# Designing a minibinder against the helical face and strand of RelE

The site on the mycobacterial addiction module toxin RelE poses a mixed chemical problem. A helical face presents nonpolar side chains among basic and acidic ones, and next to it a strand offers backbone groups for hydrogen bonding. A binder has to cover the nonpolar surface while accommodating both the charges and the backbone.

All structures here were computed, and each change in binding reflects how a structure prediction model judged that variant's interface, not a measurement.

Target sequence: MADRDAQPWRIELSKEVDQWLDTLPLKAKAQAVRALDLLSERGTELGMPHSRKLADRLWELRFRCERVNQRITSTVEPKRRIITLTTFGKQRNNKRKEVQRARNVLRRHRGDSR

Starting minibinder, 67 residues: EKEMTREELEKEYKELEKELEETYKIIERREKQAKKGGSGSKFQPFAYRLAAEFEREMEKLEEKLKQ

Folding the sequences together gives this model.
């Protein structure tokens, strides 16, 4: 069956992403929830423009959140789990810093997970 | 004070109806996931709250449209 072959991914929220979601106004929250739902349905099969691999084991989910081009970084874990890490609004020159921050958070996550 | 015309109110209501419908679809998908895996995705509580917020906004618009 298609449901078995396309079994959804379980999304787990970091404290940062969880808290950020709670701050959003209604229409922005809807956009974020829809993006997370798409990630859950497609997982690693989600590609550009909605998702991009940033580095080893590090992905970014891309979506519009009000007037902001928002990003949620994540990593893939066994048993079809996607663990969110950081979130940020894309700005002209913030990508390098935000990718490094996400890599640091991923490193901490992998240490805590083992 | 933000006074909306009847046309603007009706347009906003239809937009909220679409948003609510999509939110219920998300809720349904994640409930199916939770049954299969024993636990669902952690954004599911936000989807429930989101639906409630849309319903509250639609109720406000319905009241204004009664005028």
């Amino acid at each position: 069956m298609a449901d078995r072959d396309a079994q959804p991914w379980r999304i787990e929220l970091s404290k940062e992403v969880d808290q950020w979601l709670d701050t959003l106004p209604l229409k922005a929250k809807a956009q974020a929830v829809r993006a997370l739902d798409l990630l859950s349905e497609r997982g690693t099969e989600l590609g550009m423009p909605h998702s991009r691999k940033l580095a080893d084991r590090l992905w970014e989910l891309r979506f519009r959140c009000e007037r902001v081009n928002q990003r949620i970084t994540s990593t893939v874990e066994p048993k079809r789990r996607i663990i969110t890490l950081t979130t940020f609004g894309k700005q002209r020159n913030n990508k390098r810093k935000e990718v490094q921050r996400a890599r640091n958070v991923l490193r901490r996550h992998r240490g805590d997970s083992r | 004070e933000k006074e909306m015309t009847r046309e603007e109110l009706e347009k906003e209501y239809k937009e909220l109806e679409k948003e609510l419908e999509e939110t219920y679809k998300i809720i349904e998908r994640r409930e199916k996931q939770a049954k299969k895996g024993g636990s669902g995705s952690k954004f599911q509580p936000f989807a429930y709250r989101l639906a409630a917020e849309f319903e509250r906004e639609m109720e406000k618009l319905e009241e204004k449209l009664k005028q």

The binder used two helices and the loop between them. Its first helix ran from the target's basic K27 and R34 to the acidic D37 and E41. The loop followed the target strand at R10 to E12, and the second helix laid F43, F46, L50 and F54 against the helical face. Each design was made from, and compared with, the best sequence up to that point, which I call the template.

## The loop and the end of the first helix

The first design changed the binder's loop with K42S, and predicted binding was improved. The lysine had made a backbone-to-backbone hydrogen bond with target I11 and rested against target E12 and L13. Serine kept that bond and added hydrogen bonds to the backbone of I11 and L13, while binder F43 reached target L13 and binder E57 reached target L26. A short hydroxyl side chain probably suits a position this close to the target's main chain. This design became the template.

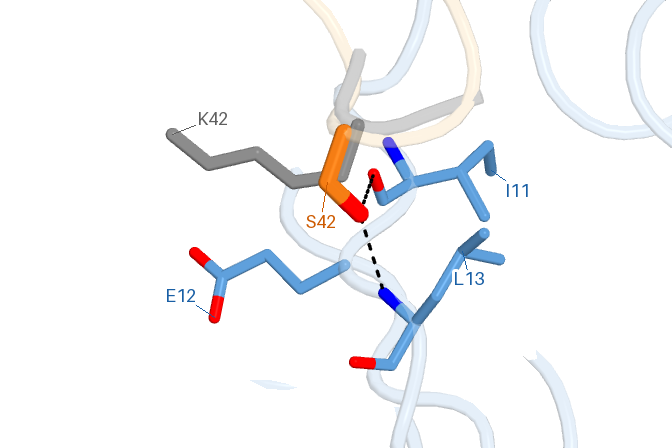
K42S beside target I11, E12 and L13, with the old side chain in gray, the new one in orange and the target's residues in blue. These views use one predicted model apiece and draw its polar contacts as dashes; the text counts only contacts that most of the models share.

R29H and R30D, made together in the binder's first helix, were strongly disfavored by the calculation. Both arginines had formed salt bridges with target D37, and R30 also paired with target E41. Histidine still hydrogen-bonded to D37 and lay against E41, but aspartate found no stable partner. Trading positive charge for negative beside an acidic patch is a plausible cause, although the pair cannot apportion the blame.

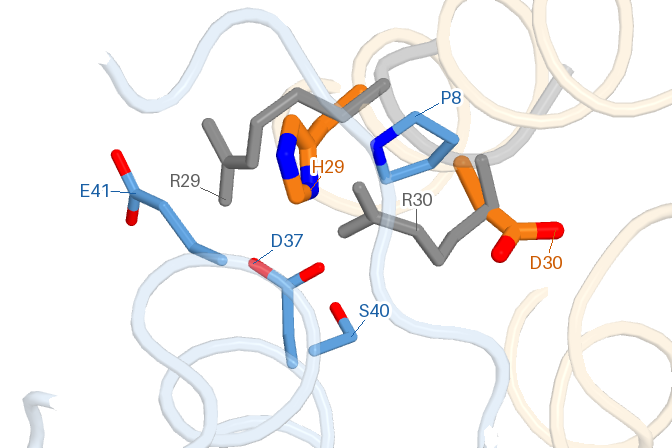
R29H and R30D with target P8, D37, S40 and E41.

With R29Y alone, computed binding went down sharply. The salt bridge to target D37 disappeared and the tyrosine only grazed target E41. A new hydrogen bond from binder R30 to the D37 backbone evidently did not compensate, which suggests that the arginine at binder position 29 mattered in its own right.

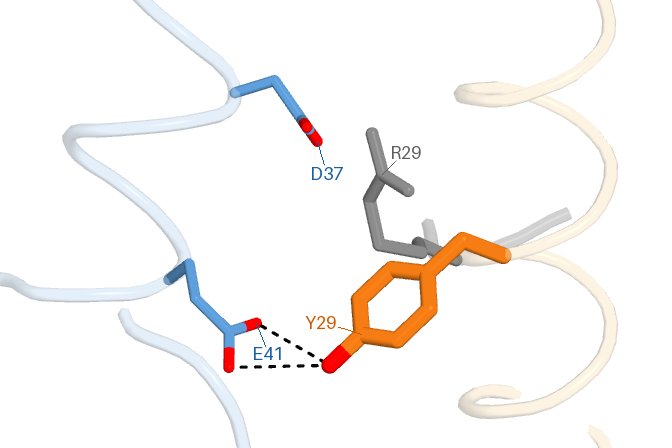
R29Y near target D37 and E41.

## The second helix and the loop

E53V, in the binder's second helix, was predicted to be deleterious. Glutamate had done two jobs, lying against target L26 and K29 and pairing its carboxylate with the K29 amine. Valine retained only the contact with L26. Elsewhere, binder E12 lost its salt bridge to target K27 and binder E57 left L26. Valine is probably too short and too nonpolar to serve the lysine.

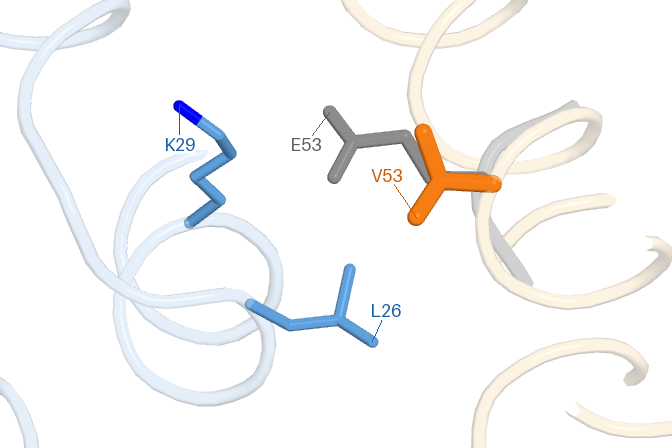
E53V with target L26 and K29.

The binder changes S42A and F54I together were predicted to destabilize the complex substantially. Alanine preserved the main-chain bond to target I11 but, lacking a hydroxyl, gave up the additional hydrogen bonds to the I11 and L13 backbone. Isoleucine touched only target L26, whereas phenylalanine had spanned L26 and A30. Either loss could have contributed.

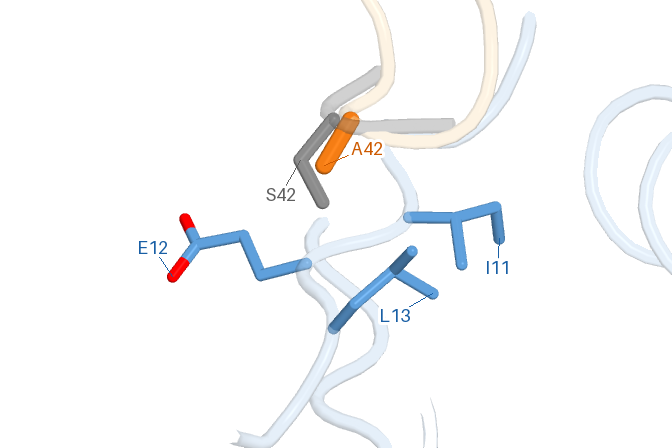
S42A alongside target I11, E12 and L13.

## Charges on the first helix

Predicted binding was greatly reduced when the binder carried E19R and R29L. In the template, E19 paired with target R34 and R29 with target D37. The model could not place this variant reliably, so there were no new contacts to interpret. On chemical grounds, one change would bring like charges together and the other would leave an aspartate facing a hydrocarbon.

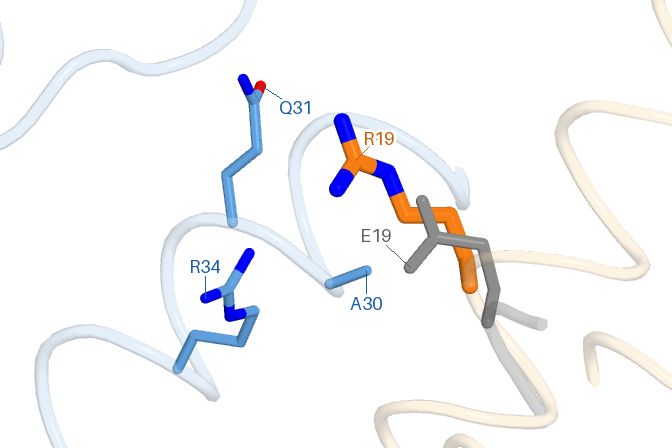
E19R in the vicinity of target A30, Q31 and R34.

K32R was predicted to be essentially neutral, and the template stayed as it was. Neither lysine nor arginine at this binder position held a persistent contact with the target, so swapping them had little to alter.

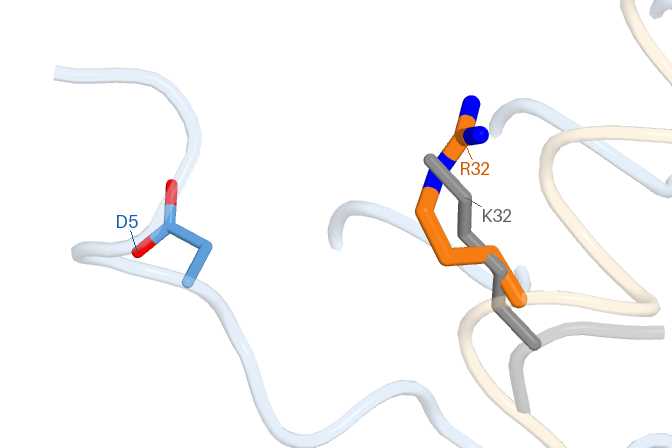
K32R and target D5.

## The strand and the acidic patch

The calculation strongly disfavored S41G in the binder's loop. Serine had nestled against target I11 and hydrogen-bonded to its backbone, while glycine merely brushed target R10, I11 and E12. Binder F43 also lost touch with target I11 and L13, and binder R49 with target D22, although binder K36 gained a salt bridge to target D5. I would infer that the serine helped hold the loop where the start of the second helix could seat properly.

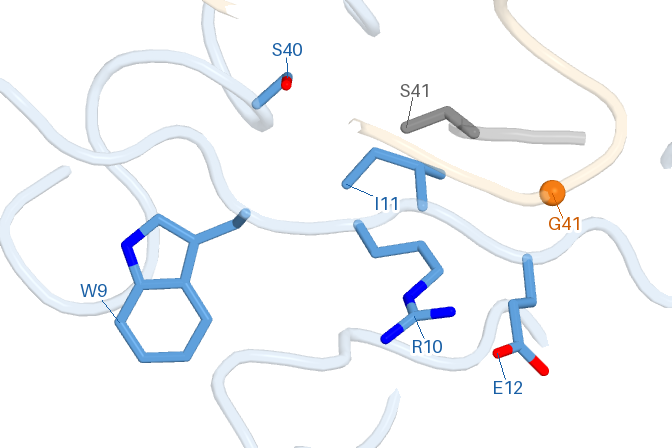
S41G with target W9, R10, I11, E12 and S40.

R29V also sent computed binding down a long way. Valine made no lasting target contact in place of the salt bridge to D37. Binder R30 picked up the D37 backbone but lost target E41, and binder I26 came away from target V33. With a large aromatic and a small aliphatic residue both faring poorly alone, the likely requirement at binder position 29 was arginine's combination of reach and charge.

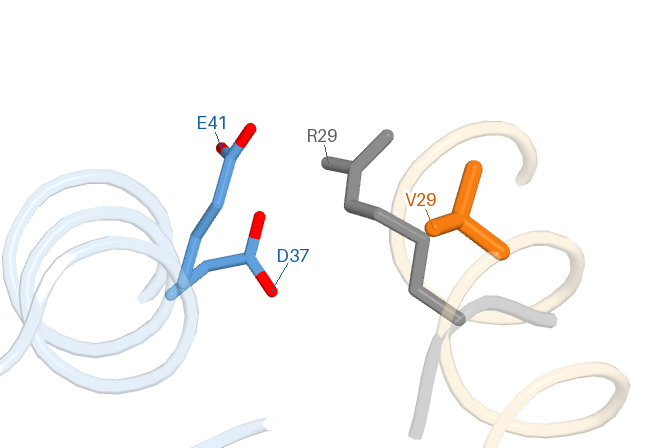
R29V opposite target D37 and E41.

## Around the target's L26 and R10

Combining L16M and E53Q in the binder left predicted binding about unchanged, and neither was carried forward. Leucine had made no regular target contact, and methionine just skimmed target L26. Glutamine stayed against L26 and replaced the salt bridge to target K29 with a hydrogen bond, while binder F43 lost target V33. Set beside the valine result, this suggests that a long polar side chain may suffice at position 53, though the methionine could have masked a small cost.

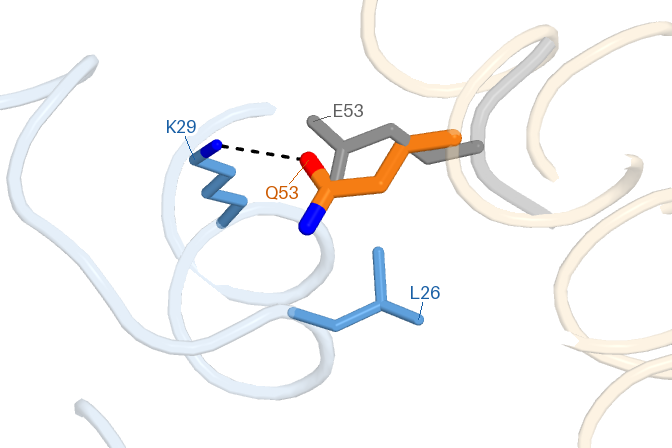
E53Q beside target L26 and K29.

The loop changes S39D and G40A reduced predicted binding. Both original binder residues had been only marginally in contact with target R10. Aspartate now lay against it and formed a salt bridge, while alanine remained marginal. These contacts do not explain the decline. Glycine may permit a loop conformation that alanine strains, but the two changes were not separated.

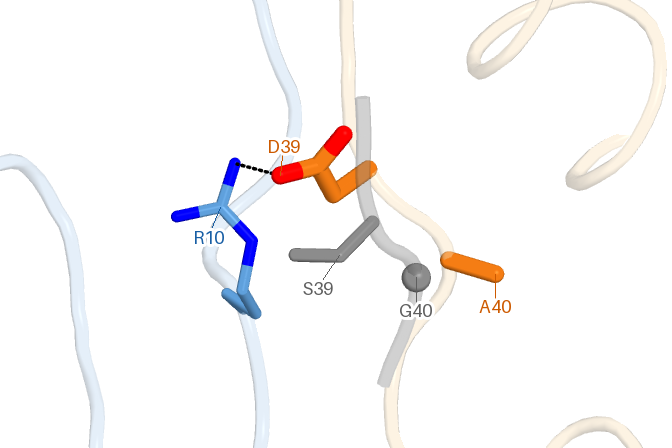
S39D and G40A next to target R10.

## Along the first helix

I26H was predicted to be severely deleterious. The binder's isoleucine had sat against target V33, R34 and D37, and with histidine there the model found no dependable binding arrangement. A polar ring is presumably a poor substitute for a branched hydrocarbon that covers a valine and the carbon atoms of its charged neighbors.

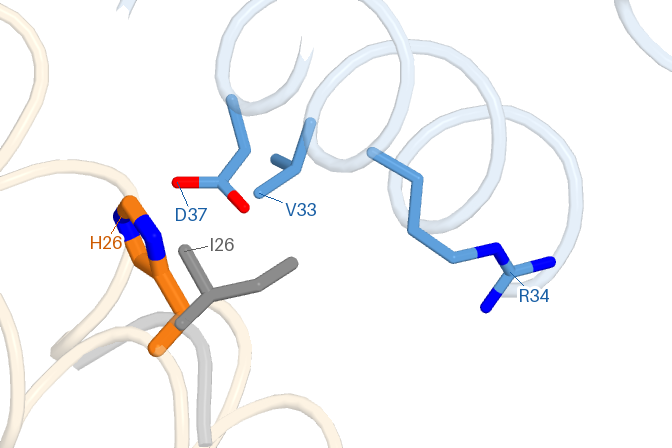
I26H with target V33, R34 and D37.

Introducing E19Y and S39Y into the binder was predicted to stabilize the complex. Y19 gave up the glutamate's salt bridge to target R34, but laid its ring against target K27 and A30 and hydrogen-bonded to target Q31. Binder E22 came into contact with R34 as binder I26 withdrew from it. In the loop, Y39 rested on target R10, which serine had scarcely reached. Aromatic rings sit well along lysine and arginine side chains, so either tyrosine could have supplied the gain. Both were kept in the new template.

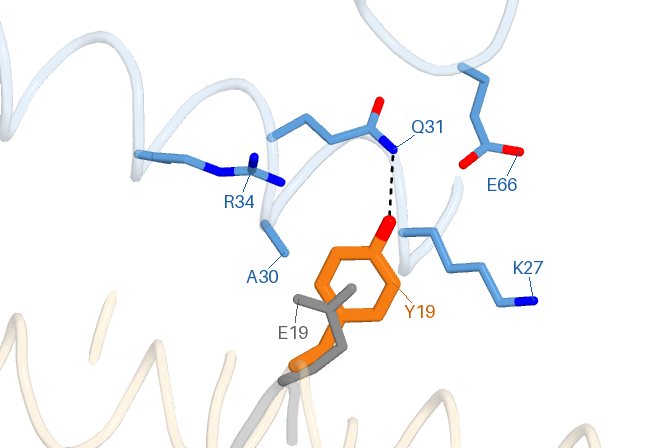
E19Y among target K27, A30, Q31, R34 and E66.

Computed binding went down with E12D in the binder. Glutamate had formed a salt bridge with target K27, and aspartate held no consistent contact. The charge was the same, so the missing methylene probably left the carboxylate short of the lysine.

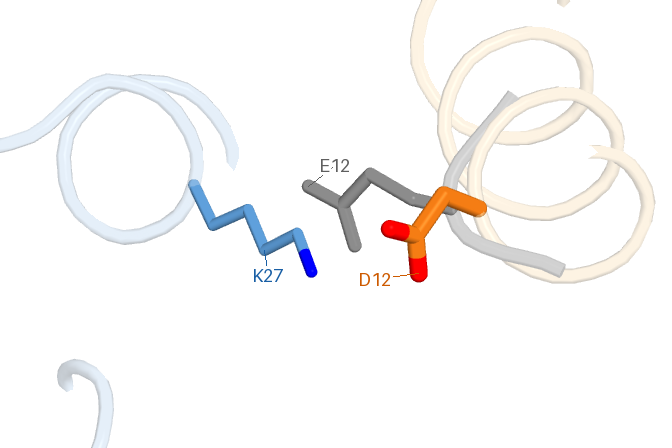
E12D and target K27.

## Near the binder's termini and the target's N-terminal segment

The binder pair Q33F and G40A was heavily disfavored by the calculation. Phenylalanine touched target P8 as glutamine had, and alanine retained the backbone hydrogen bond to target R10 that G40 made in this template. The visible loss lay elsewhere, in the salt bridge between binder R30 and target E41.

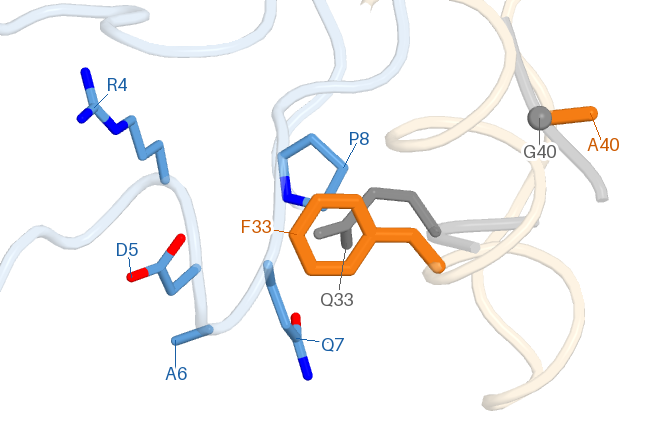
Q33F and G40A, with target residues R4 through P8.

R29Y together with Q33F was predicted to destabilize the complex markedly. Binder Y29 abandoned target D37 and E41 for R4 and P8 and a hydrogen bond to the A6 backbone. F33 extended the glutamine's contact with P8 across target D5, A6 and Q7. Meanwhile binder R30 lost target E41, binder S41 lost its packing against target I11, and binder S42 lost its main-chain bond to I11. The extra contact with the N-terminal segment apparently could not replace these interactions.

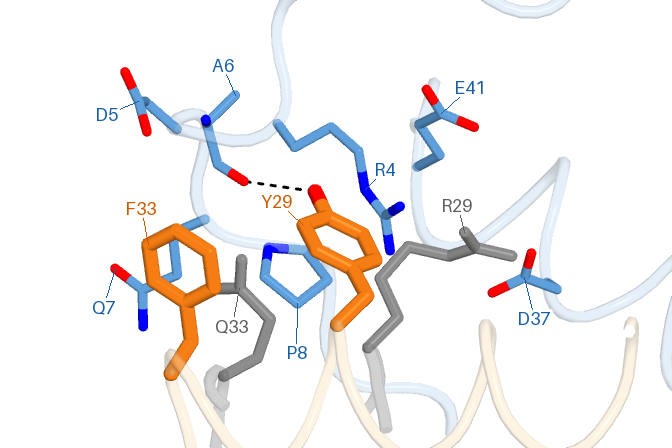
Q33F and R29Y with target R4 through P8, D37 and E41.

When Q33F was paired with Y39D, predicted binding was again much reduced. Binder F33 stayed on target P8, but aspartate hardly reached target R10, where tyrosine had lain. Binder E22 left target R34 and the bridge from binder R30 to target E41 broke. New links from R30 to target S40 and from binder K32 to target D5 did not appear to make up the difference.

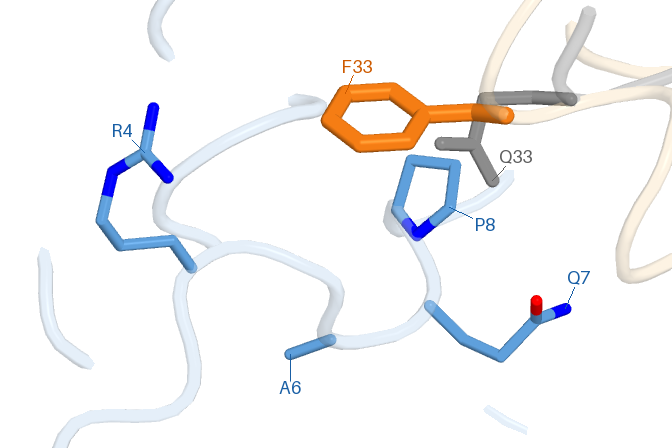
Q33F near target R4, A6, Q7 and P8.

Q33F on its own was predicted to be strongly deleterious. The ring added target R4 and D5 to the P8 contact, but binder I26 lost target V33, binder F46 shifted from target K29 toward L13 and D18, and binder R30 lost target E41. That salt bridge was missing in every design containing F33, so the bulky ring may disturb the fit at the acidic patch. Since this change alone carried a large penalty, the preceding pairs said little about their other changes.

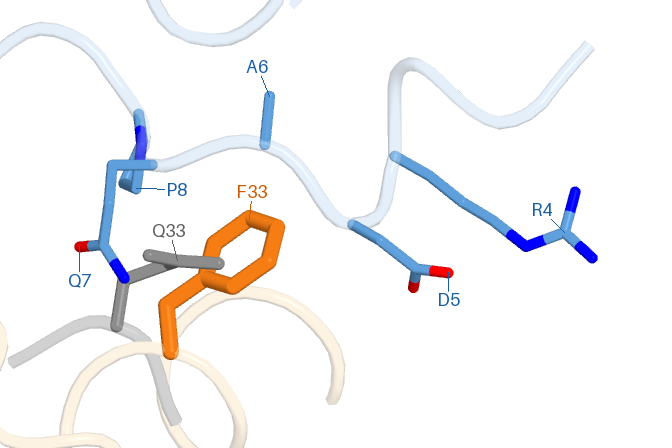
Q33F with target R4, D5, A6, Q7 and P8.

E3P, near the binder's N terminus, made no appreciable difference to predicted binding and was not adopted. Neither residue maintained contact with the target, as expected so far from the interface.

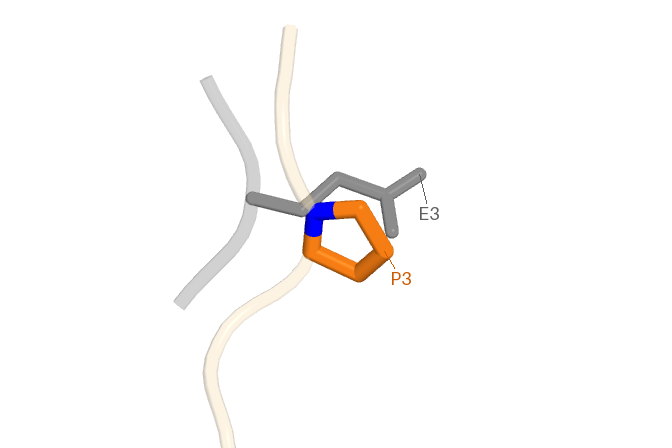
E3P, with no target residue close enough to be drawn.

## The resulting interface

The best design carried K42S, E19Y and S39Y. Its predicted binding was greatly improved over the starting sequence, and its interface was modelled with confidence.

Final sequence: EKEMTREELEKEYKELEKYLEETYKIIERREKQAKKGGYGSSFQPFAYRLAAEFEREMEKLEEKLKQ

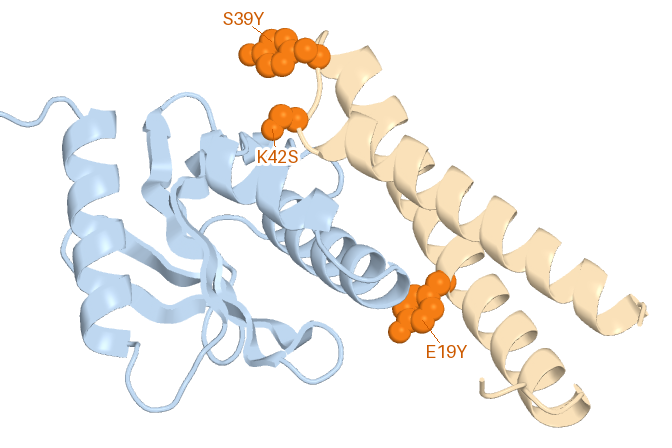
The whole final complex, with the target in pale blue, the binder in pale orange and the side chains that differ from the start as orange spheres.

The predictions favor a binder that covers the target's nonpolar face while answering the charges around it. In the model, binder I26, F43, F46, L50 and F54 provide the cover, and I26 is best left aliphatic. The target's D37 and E41 call for arginine at binder position 29 and probably at 30. Target K27 prefers the reach of glutamate at binder position 12, and target K29 a long polar residue at 53. Along the strand, serines at binder positions 41 and 42 supply hydrogen bonds to the target backbone. Tyrosines at 19 and 39 are favored as a pair, lying against target K27 and R10 respectively.

The calculations argue against replacing binder R29, putting histidine at 26, glycine at 41, valine at 53 or phenylalanine at 33, and shortening E12. Glycine is the safer choice at 40, although that position was never changed alone. Added contact with the target's N-terminal segment was not worth the predicted loss of the interactions at its acidic patch and strand.